Researcher: The site on LfgN from Enterovibrio mixes greasy side chains with charged and polar ones along its helices. How does a minibinder cover the first kind without stranding the others away from water?

The target is: MAPNATQLIQYFLQTVSHDIKHYEQLLDLLKRQRVLYVSFDAVALQENLAAQQPLLNTLKTSSRQRQDCLKQLGLEDSNRGVSRLQNALPSALKKKAMVQWDSLQRLVEQCQQYNNDNGQVSASFHEMISGVIKPAADIYHEQP

The starting binder is: SILKKLMSKMKEVTLSVSSEEEKKEVHENAKGFEDLLNKIENGEAGEEDLEEAKQKFEERLEVGEEAKKLKNFFSGD

This is the structural model for those sequences.
């Protein structure tokens, strides 16, 4: 039996609550990743990257599930559509849902910033190491 | 030495994006590299130590390729 509107809204809010926790875990890994780039032993860094993958997979799935919920409710896949979903809630629940959505968006932005910075550090390392240990042509011109 | 200059630049790049709390960890985590490179510069190391240092830098190239996959999560999807 297809879910009714109440079930879709409840599911949407549940994924937001769960994803706040998943993004907090990802943020911790991204912060740790940064300092591990300079560590002597690469094992901890390799383990860190491996731990990120299942979190990213879960977050991709939950994001698609929220998009599907909005679509089934006839709402735009946008902050406007989410606001309309929230406006259907009783006042106390609406306030909580708005706070959680804002927290989720802030965590996404933090993770994006850390990931972007970590990527820039890694790219700089590749350039610098190749200039000293491997000729520069190996990194950007290496053939399969 | 060239390897010490390399490590110093790598540390500097990492510090430039780090919070004050993260900078403490960067300094601590860099000690392994710095200790080995100091040993090499001071003439206290054999050929195996130089090869180990090169291997550790090369490991960073390999991990960098794996990290590229994670970057696409925020950019391509």
């Amino acid at each position: 039996m297809a879910p009714n509107a109440t079930q879709l809204i409840q599911y949407f809010l549940q994924t937001v609550s769960h994803d706040i926790k998943h993004y907090e875990q990802l943020l911790d890994l991204l912060k740790r990743q940064r300092v591990l780039y300079v560590s002597f032993d690469a094992v901890a860094l390799q383990e860190n990257l491996a731990a990120q993958q299942p979190l990213l997979n879960t977050l991709k799935t939950s994001s698609r599930q929220r998009q599907d919920c909005l679509k089934q409710l006839g709402l735009e896949d946008s902050n406007r559509g989410v606001s309309r979903l929230q406006n259907a809630l009783p006042s106390a629940l609406k306030k909580k849902a708005m706070v959680q959505w804002d927290s989720l968006q802030r965590l996404v932005e933090q993770c994006q910033q850390y990931n972007n910075d970590n990527g820039q550090v890694s790219a700089s390392f590749h350039e610098m190491i190749s200039g000293v240990i491997k000729p520069a042509a190996d990194i950007y011109h290496e053939q399969p | 030495s060239i390897l010490k200059k390399l490590m110093s630049k790598m540390k500097e790049v990492t510090l430039s994006v780090s919070s004050e709390e993260e900078k403490k960890e960067v300094h601590e985590n860099a000690k392994g590299f710095e200790d080995l490179l100091n040993k090499i510069e001071n003439g206290e190391a054999g050929e195996e130590d130089l090869e180990e240092a090169k291997q550790k830098f090369e490991e960073r190239l390999e991990v960098g390729e794996e990290a590229k996959k994670l970057k696409n999560f925020f950019s391509g999807d």

Modeller: Every structure and verdict here comes from prediction, not from measurement. Each round changes the baseline, the best design so far.

Researcher: What's the binding outcome of R60->M, in helix 3?

Modeller: A predicted improvement, and it becomes the baseline. Arginine hydrogen-bonds to the backbone of target Y37, S39 and F40, whereas methionine rests against target Y37, F40 and L45. A flexible nonpolar chain apparently suits this greasy patch better than a charge.

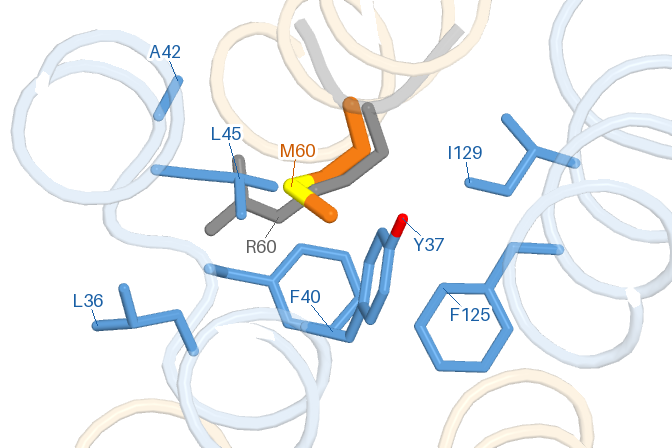
R60->M near target Y37, F40 and L45, with the old side chain gray, the new orange and target residues blue. These views use one predicted model apiece and draw its polar contacts as dashes; the text counts only contacts that most of the models share.

Researcher: Does combining V13->P, L61->Y and K71->W gain or lose affinity?

Modeller: It loses predicted affinity. W71 reaches target L26, L30 and C111, but position 13 leaves target V121 and S124, and the binder shifts. Proline may disturb helix 1, though its effect isn't isolated.

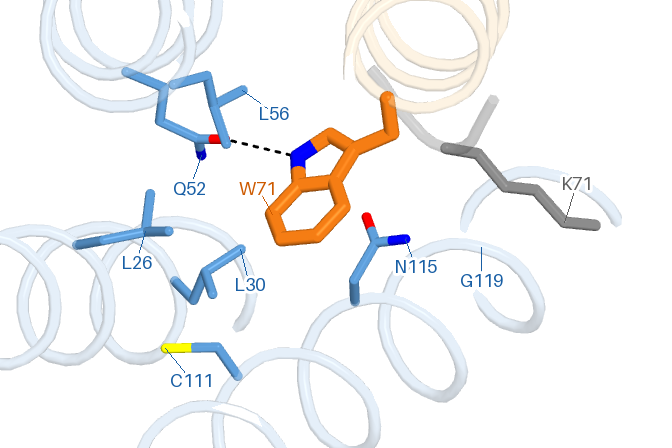
K71->W among target L26, L30, C111 and N115.

Researcher: With N29->E, F33->Y and L70->M, is binding tighter or looser?

Modeller: Looser, in the model. Positions 29 and 33 keep their partners, while 70 trades target Q52 for Q53. Binder M10 also leaves target F40, M128 and I129 for other neighbours, which may matter.

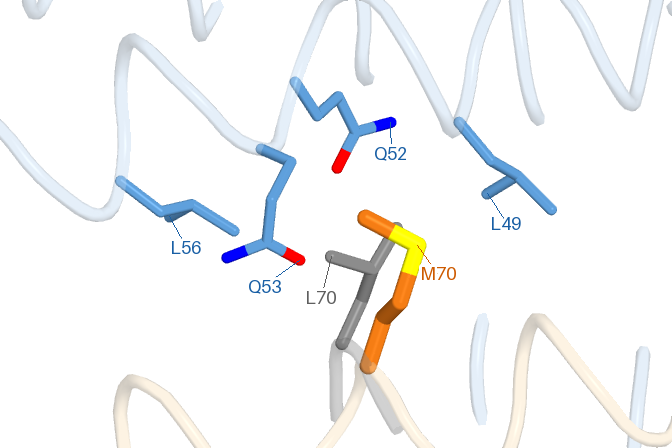
L70->M beside target L49, Q52 and Q53.

Researcher: Are L6->A, L61->M and E65->Y likely to harm binding?

Modeller: Yes, harm is predicted. M61 adds target S130 and I133, and Y65 only grazes target H126. Alanine gives up most of leucine's hold on target M128, I129 and V132, plausibly because it is too short.

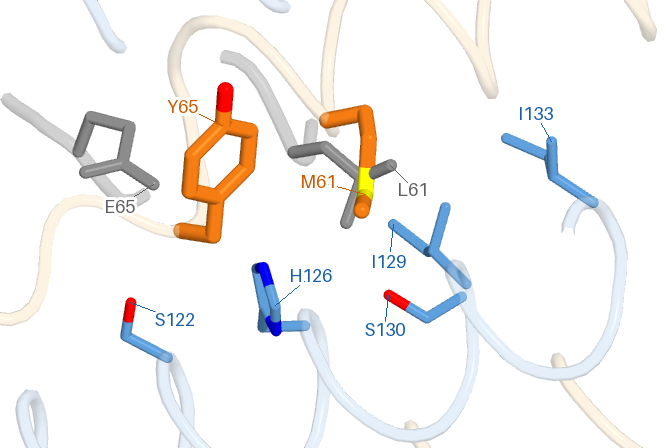
L61->M and E65->Y near target H126, I129 and I133.

Researcher: Do V13->L, T14->Y and E66->S make the binder less effective?

Modeller: Yes, far less by prediction. L13 reaches target F125 and S66 hydrogen-bonds to target Q46, but Y14 hardly meets target V38. The binder moves, pulling its L6 off target I129 and V132. Perhaps helix 1 cannot accommodate the combined bulk.

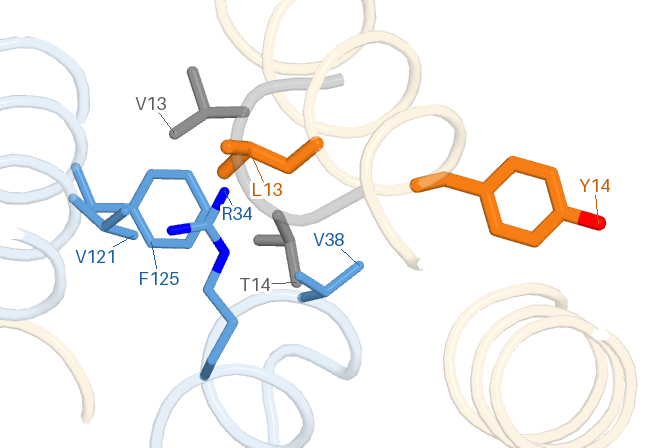
V13->L and T14->Y near target V38, V121 and F125, with the old binder overlaid on the new pose.

Researcher: Would I regret ordering F57->Y?

Modeller: Not really; predicted binding is about unchanged. Either ring lies against target F40, I129 and I133, so the hydroxyl seems to add little. The baseline keeps F57.

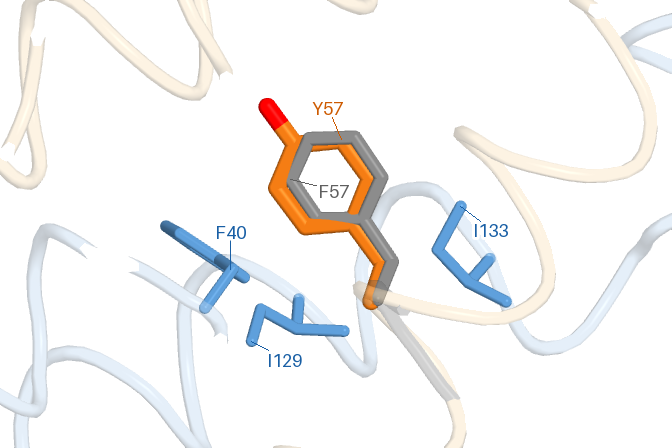
F57->Y against target F40, I129 and I133.

Researcher: What comes of E25->D, A30->V and F73->Y?

Modeller: A reduction in predicted binding. The shorter D25 nearly loses target V35, while 30 and 73 keep their partners. Helix 1 also sheds contacts with target V38, I129 and V132, but no single change can be blamed.

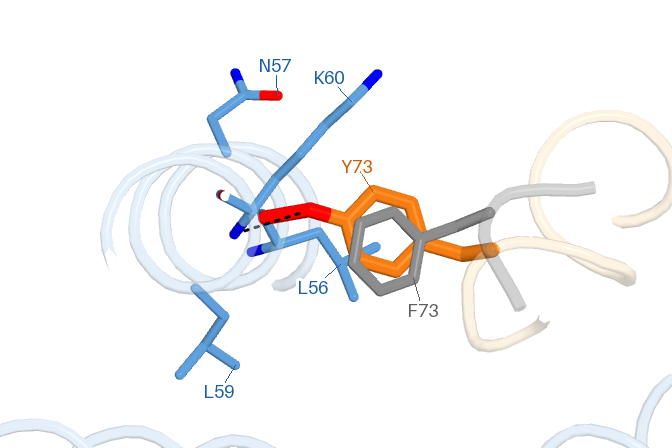
F73->Y beside target L56 and K60.

Researcher: Does affinity rise or fall with K9->I, V17->W and V63->W?

Modeller: It is predicted to fall. I9 settles on target M128, W17 adds target Q120 and V121, and W63 reaches target Q33 and Y37. However, binder V13 loses target V121 and S124, so larger side chains may displace useful packing.

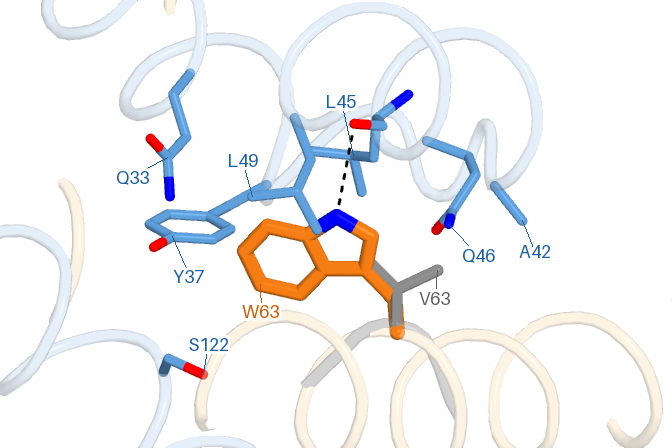
V63->W near target Q33, Y37 and L45.

Researcher: Does the E58->D variant bind more tightly or more loosely?

Modeller: Neither; it is expected to bind about as well, and isn't kept. Glutamate only brushes target I133, and aspartate has no lasting partner, so little seems at stake.

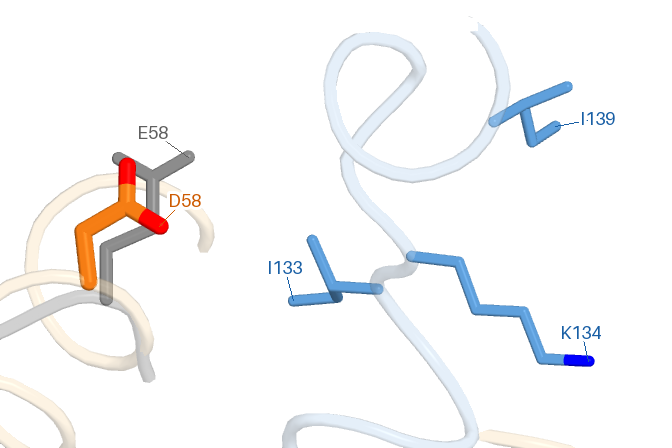
E58->D near target I133 and K134.

Researcher: Is a round of M7->Y, G64->L and K68->I likely to hurt?

Modeller: No, it is predicted to help, and all three join the baseline. Y7 keeps target V38 and F40 and adds a hydrogen bond to the V38 backbone. Positions 64 and 68 previously offered almost nothing; now L64 covers target Y37, S122, F125 and H126, and I68 meets target S122, A123 and H126. Filling that space probably buries more nonpolar surface, though the credit can't be divided.

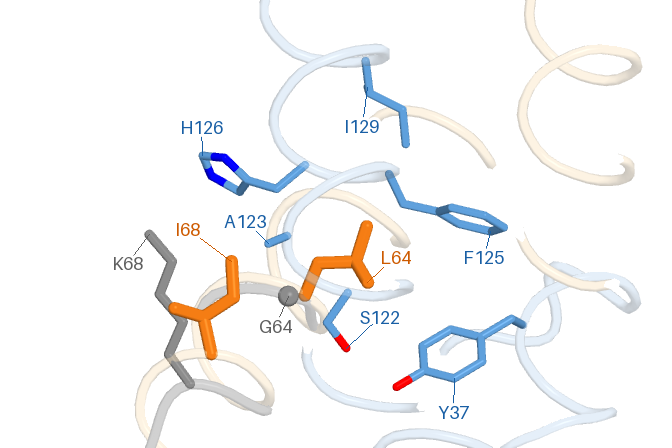
G64->L and K68->I by target Y37, S122, F125 and H126.

Researcher: Do V17->K, V63->F and A67->Y render it less effective?

Modeller: No, about equally effective in the model, so the baseline stands. K17 hydrogen-bonds to target Q120, F63 adds target L49 and Y67 adds target S122. Binder L64 and I68 lose some packing, possibly offsetting those gains.

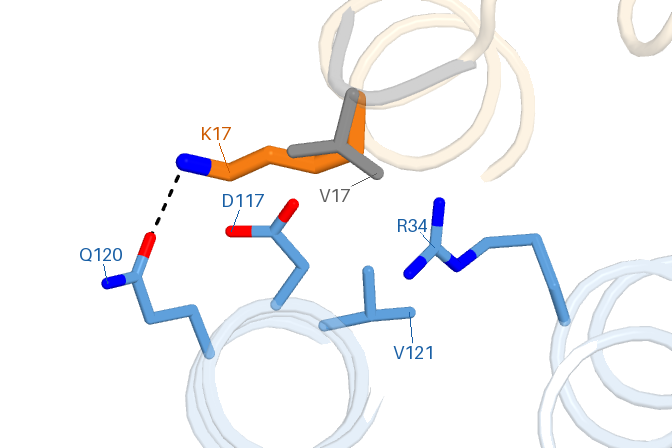
V17->K near target R34, D117 and Q120.

Researcher: Would I regret A30->L, L61->V and V63->A?

Modeller: Probably; predicted binding gets far worse. V61 keeps target I129 but loses H126 and K134, while 30 and 63 retain their partners. Binder Y7 stops packing against target V38. Thinner coverage from helix 3 and crowding around V38 could both contribute.

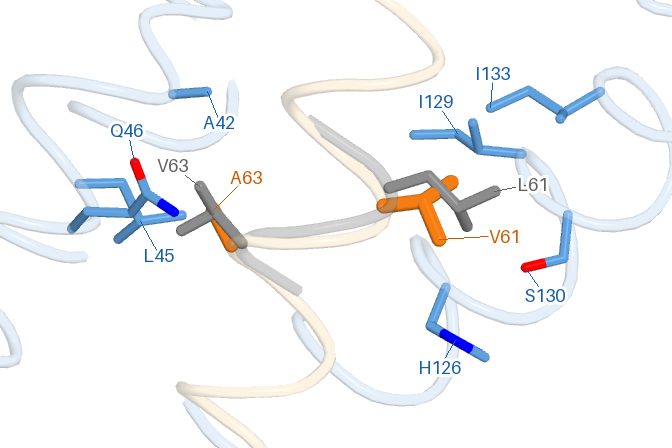
V63->A and L61->V near target L45, Q46, H126 and I129.

Researcher: What's the outcome of T14->I, F33->I and F57->K?

Modeller: A predicted reduction. I14 gains neighbours, including target Y37 and F125, but I33 scarcely reaches target F40, and K57 loses target F40 and I133. That suggests both rings provide useful cover for F40.

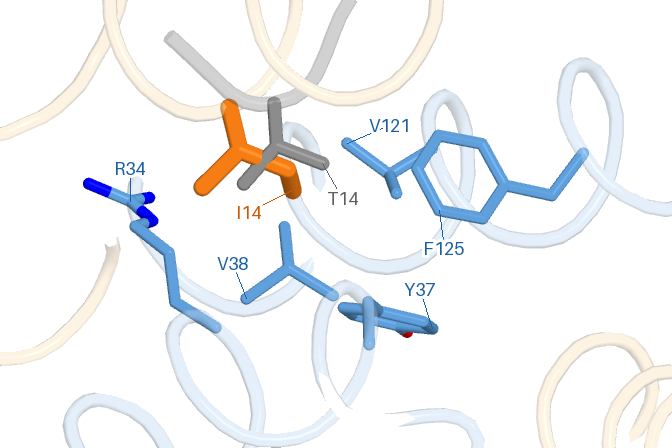
T14->I among target Y37, V38, V121 and F125.

Researcher: Do K9->Y, M10->E and N29->K gain or lose affinity?

Modeller: They lose computed affinity. The binder repositions, with Y9 finding target Y37 and V38 and K29 slipping from target V35. E10 abandons methionine's place among target F40, F125, M128 and I129, where a carboxylate would presumably be costly to bury.

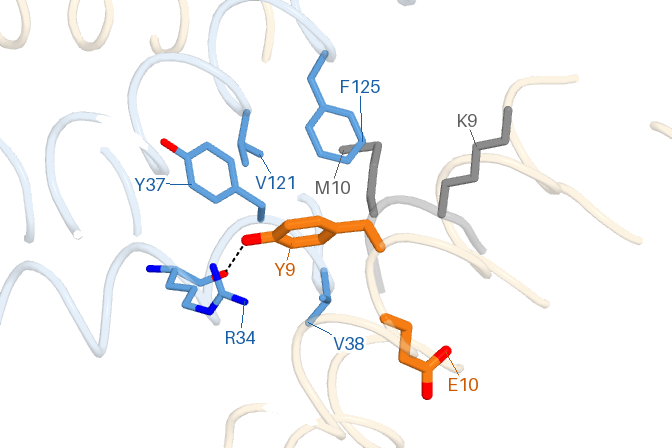
K9->Y and M10->E near target Y37, V38 and F125, with the old binder overlaid on the new pose.

Researcher: Is it tighter or looser with E66->L, L70->D and N72->F?

Modeller: Neither, by prediction, and none is kept. D70 lets go of target L56, while L66 and F72 merely skim the surface. This stretch seems tolerant.

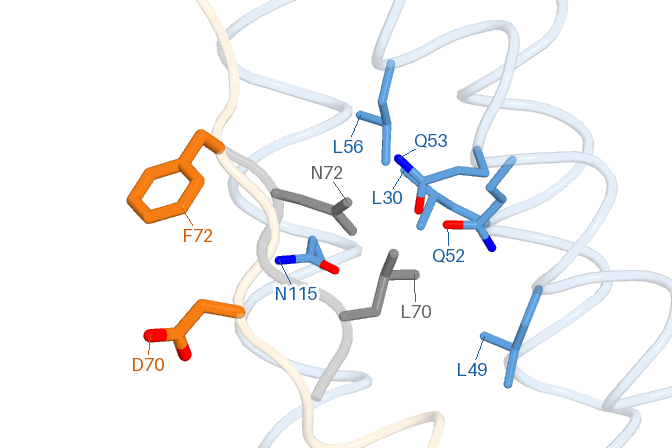
N72->F and L70->D near target L49, Q52 and L56.

Researcher: Is I68->M likely to be harmful?

Modeller: No, it is predicted to be neutral, and I68 stays. Both touch target S122, A123 and H126, so either nonpolar shape appears adequate.

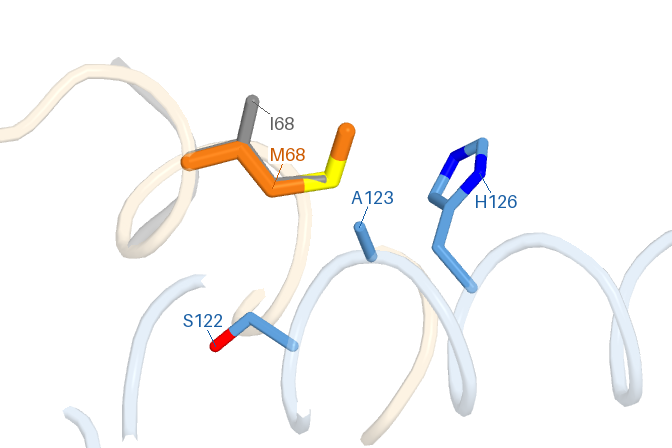
I68->M against target S122, A123 and H126.

Researcher: Do L61->Y, E66->D and K71->W make binding less effective?

Modeller: No, more effective in the prediction, and all are kept. Y61 holds target H126 and I129, trading K134 for S130, and D66 stays peripheral. W71 lies against target N115 and G119, where lysine had no stable partner. Y61 and W71 also appear in the losing round with V13->P, which casts suspicion on proline, although the baseline differs too.

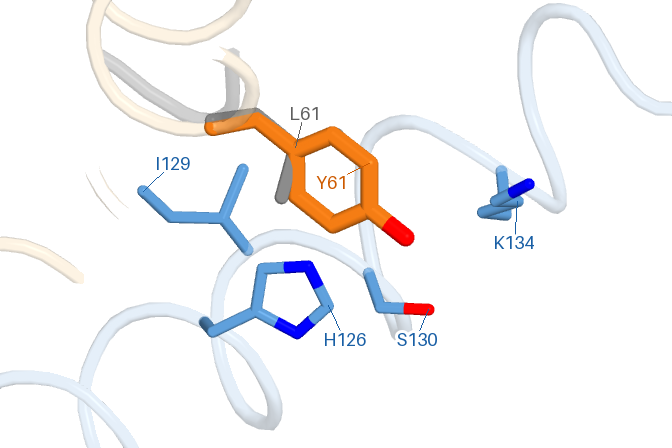
L61->Y beside target H126, I129 and S130.

Researcher: Which design is best overall?

Modeller: The one carrying M7->Y, R60->M, L61->Y, G64->L, E66->D, K68->I and K71->W. It is predicted to be far better than the start, with a confidently modelled interface.

Its sequence is: SILKKLYSKMKEVTLSVSSEEEKKEVHENAKGFEDLLNKIENGEAGEEDLEEAKQKFEEMYEVLEDAIKLWNFFSGD

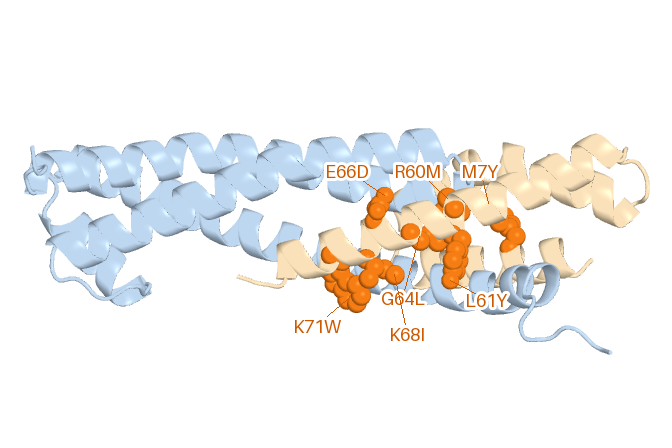
The final complex, with the target pale blue, the binder pale orange and changed side chains as orange spheres.

Researcher: So what does this target want?

Modeller: The predictions favor nonpolar cover over target V38, F40, F125, M128, I129 and V132, supplied by binder L6 and M10 and rings at 7, 33 and 57. Methionine over arginine at 60 is the only gain isolated to one change. As parts of groups, they favor leucine at 64, a nonpolar chain at 68, and aromatics at 61 and 71. At the polar edge, binder E22 retains a salt bridge to target R34.

They disfavor combinations that put charge at binder 10 or 57, shrink 6 or 61, or bring proline or extra bulk to 13 and 14. Added contacts tend not to pay when existing packing is lost.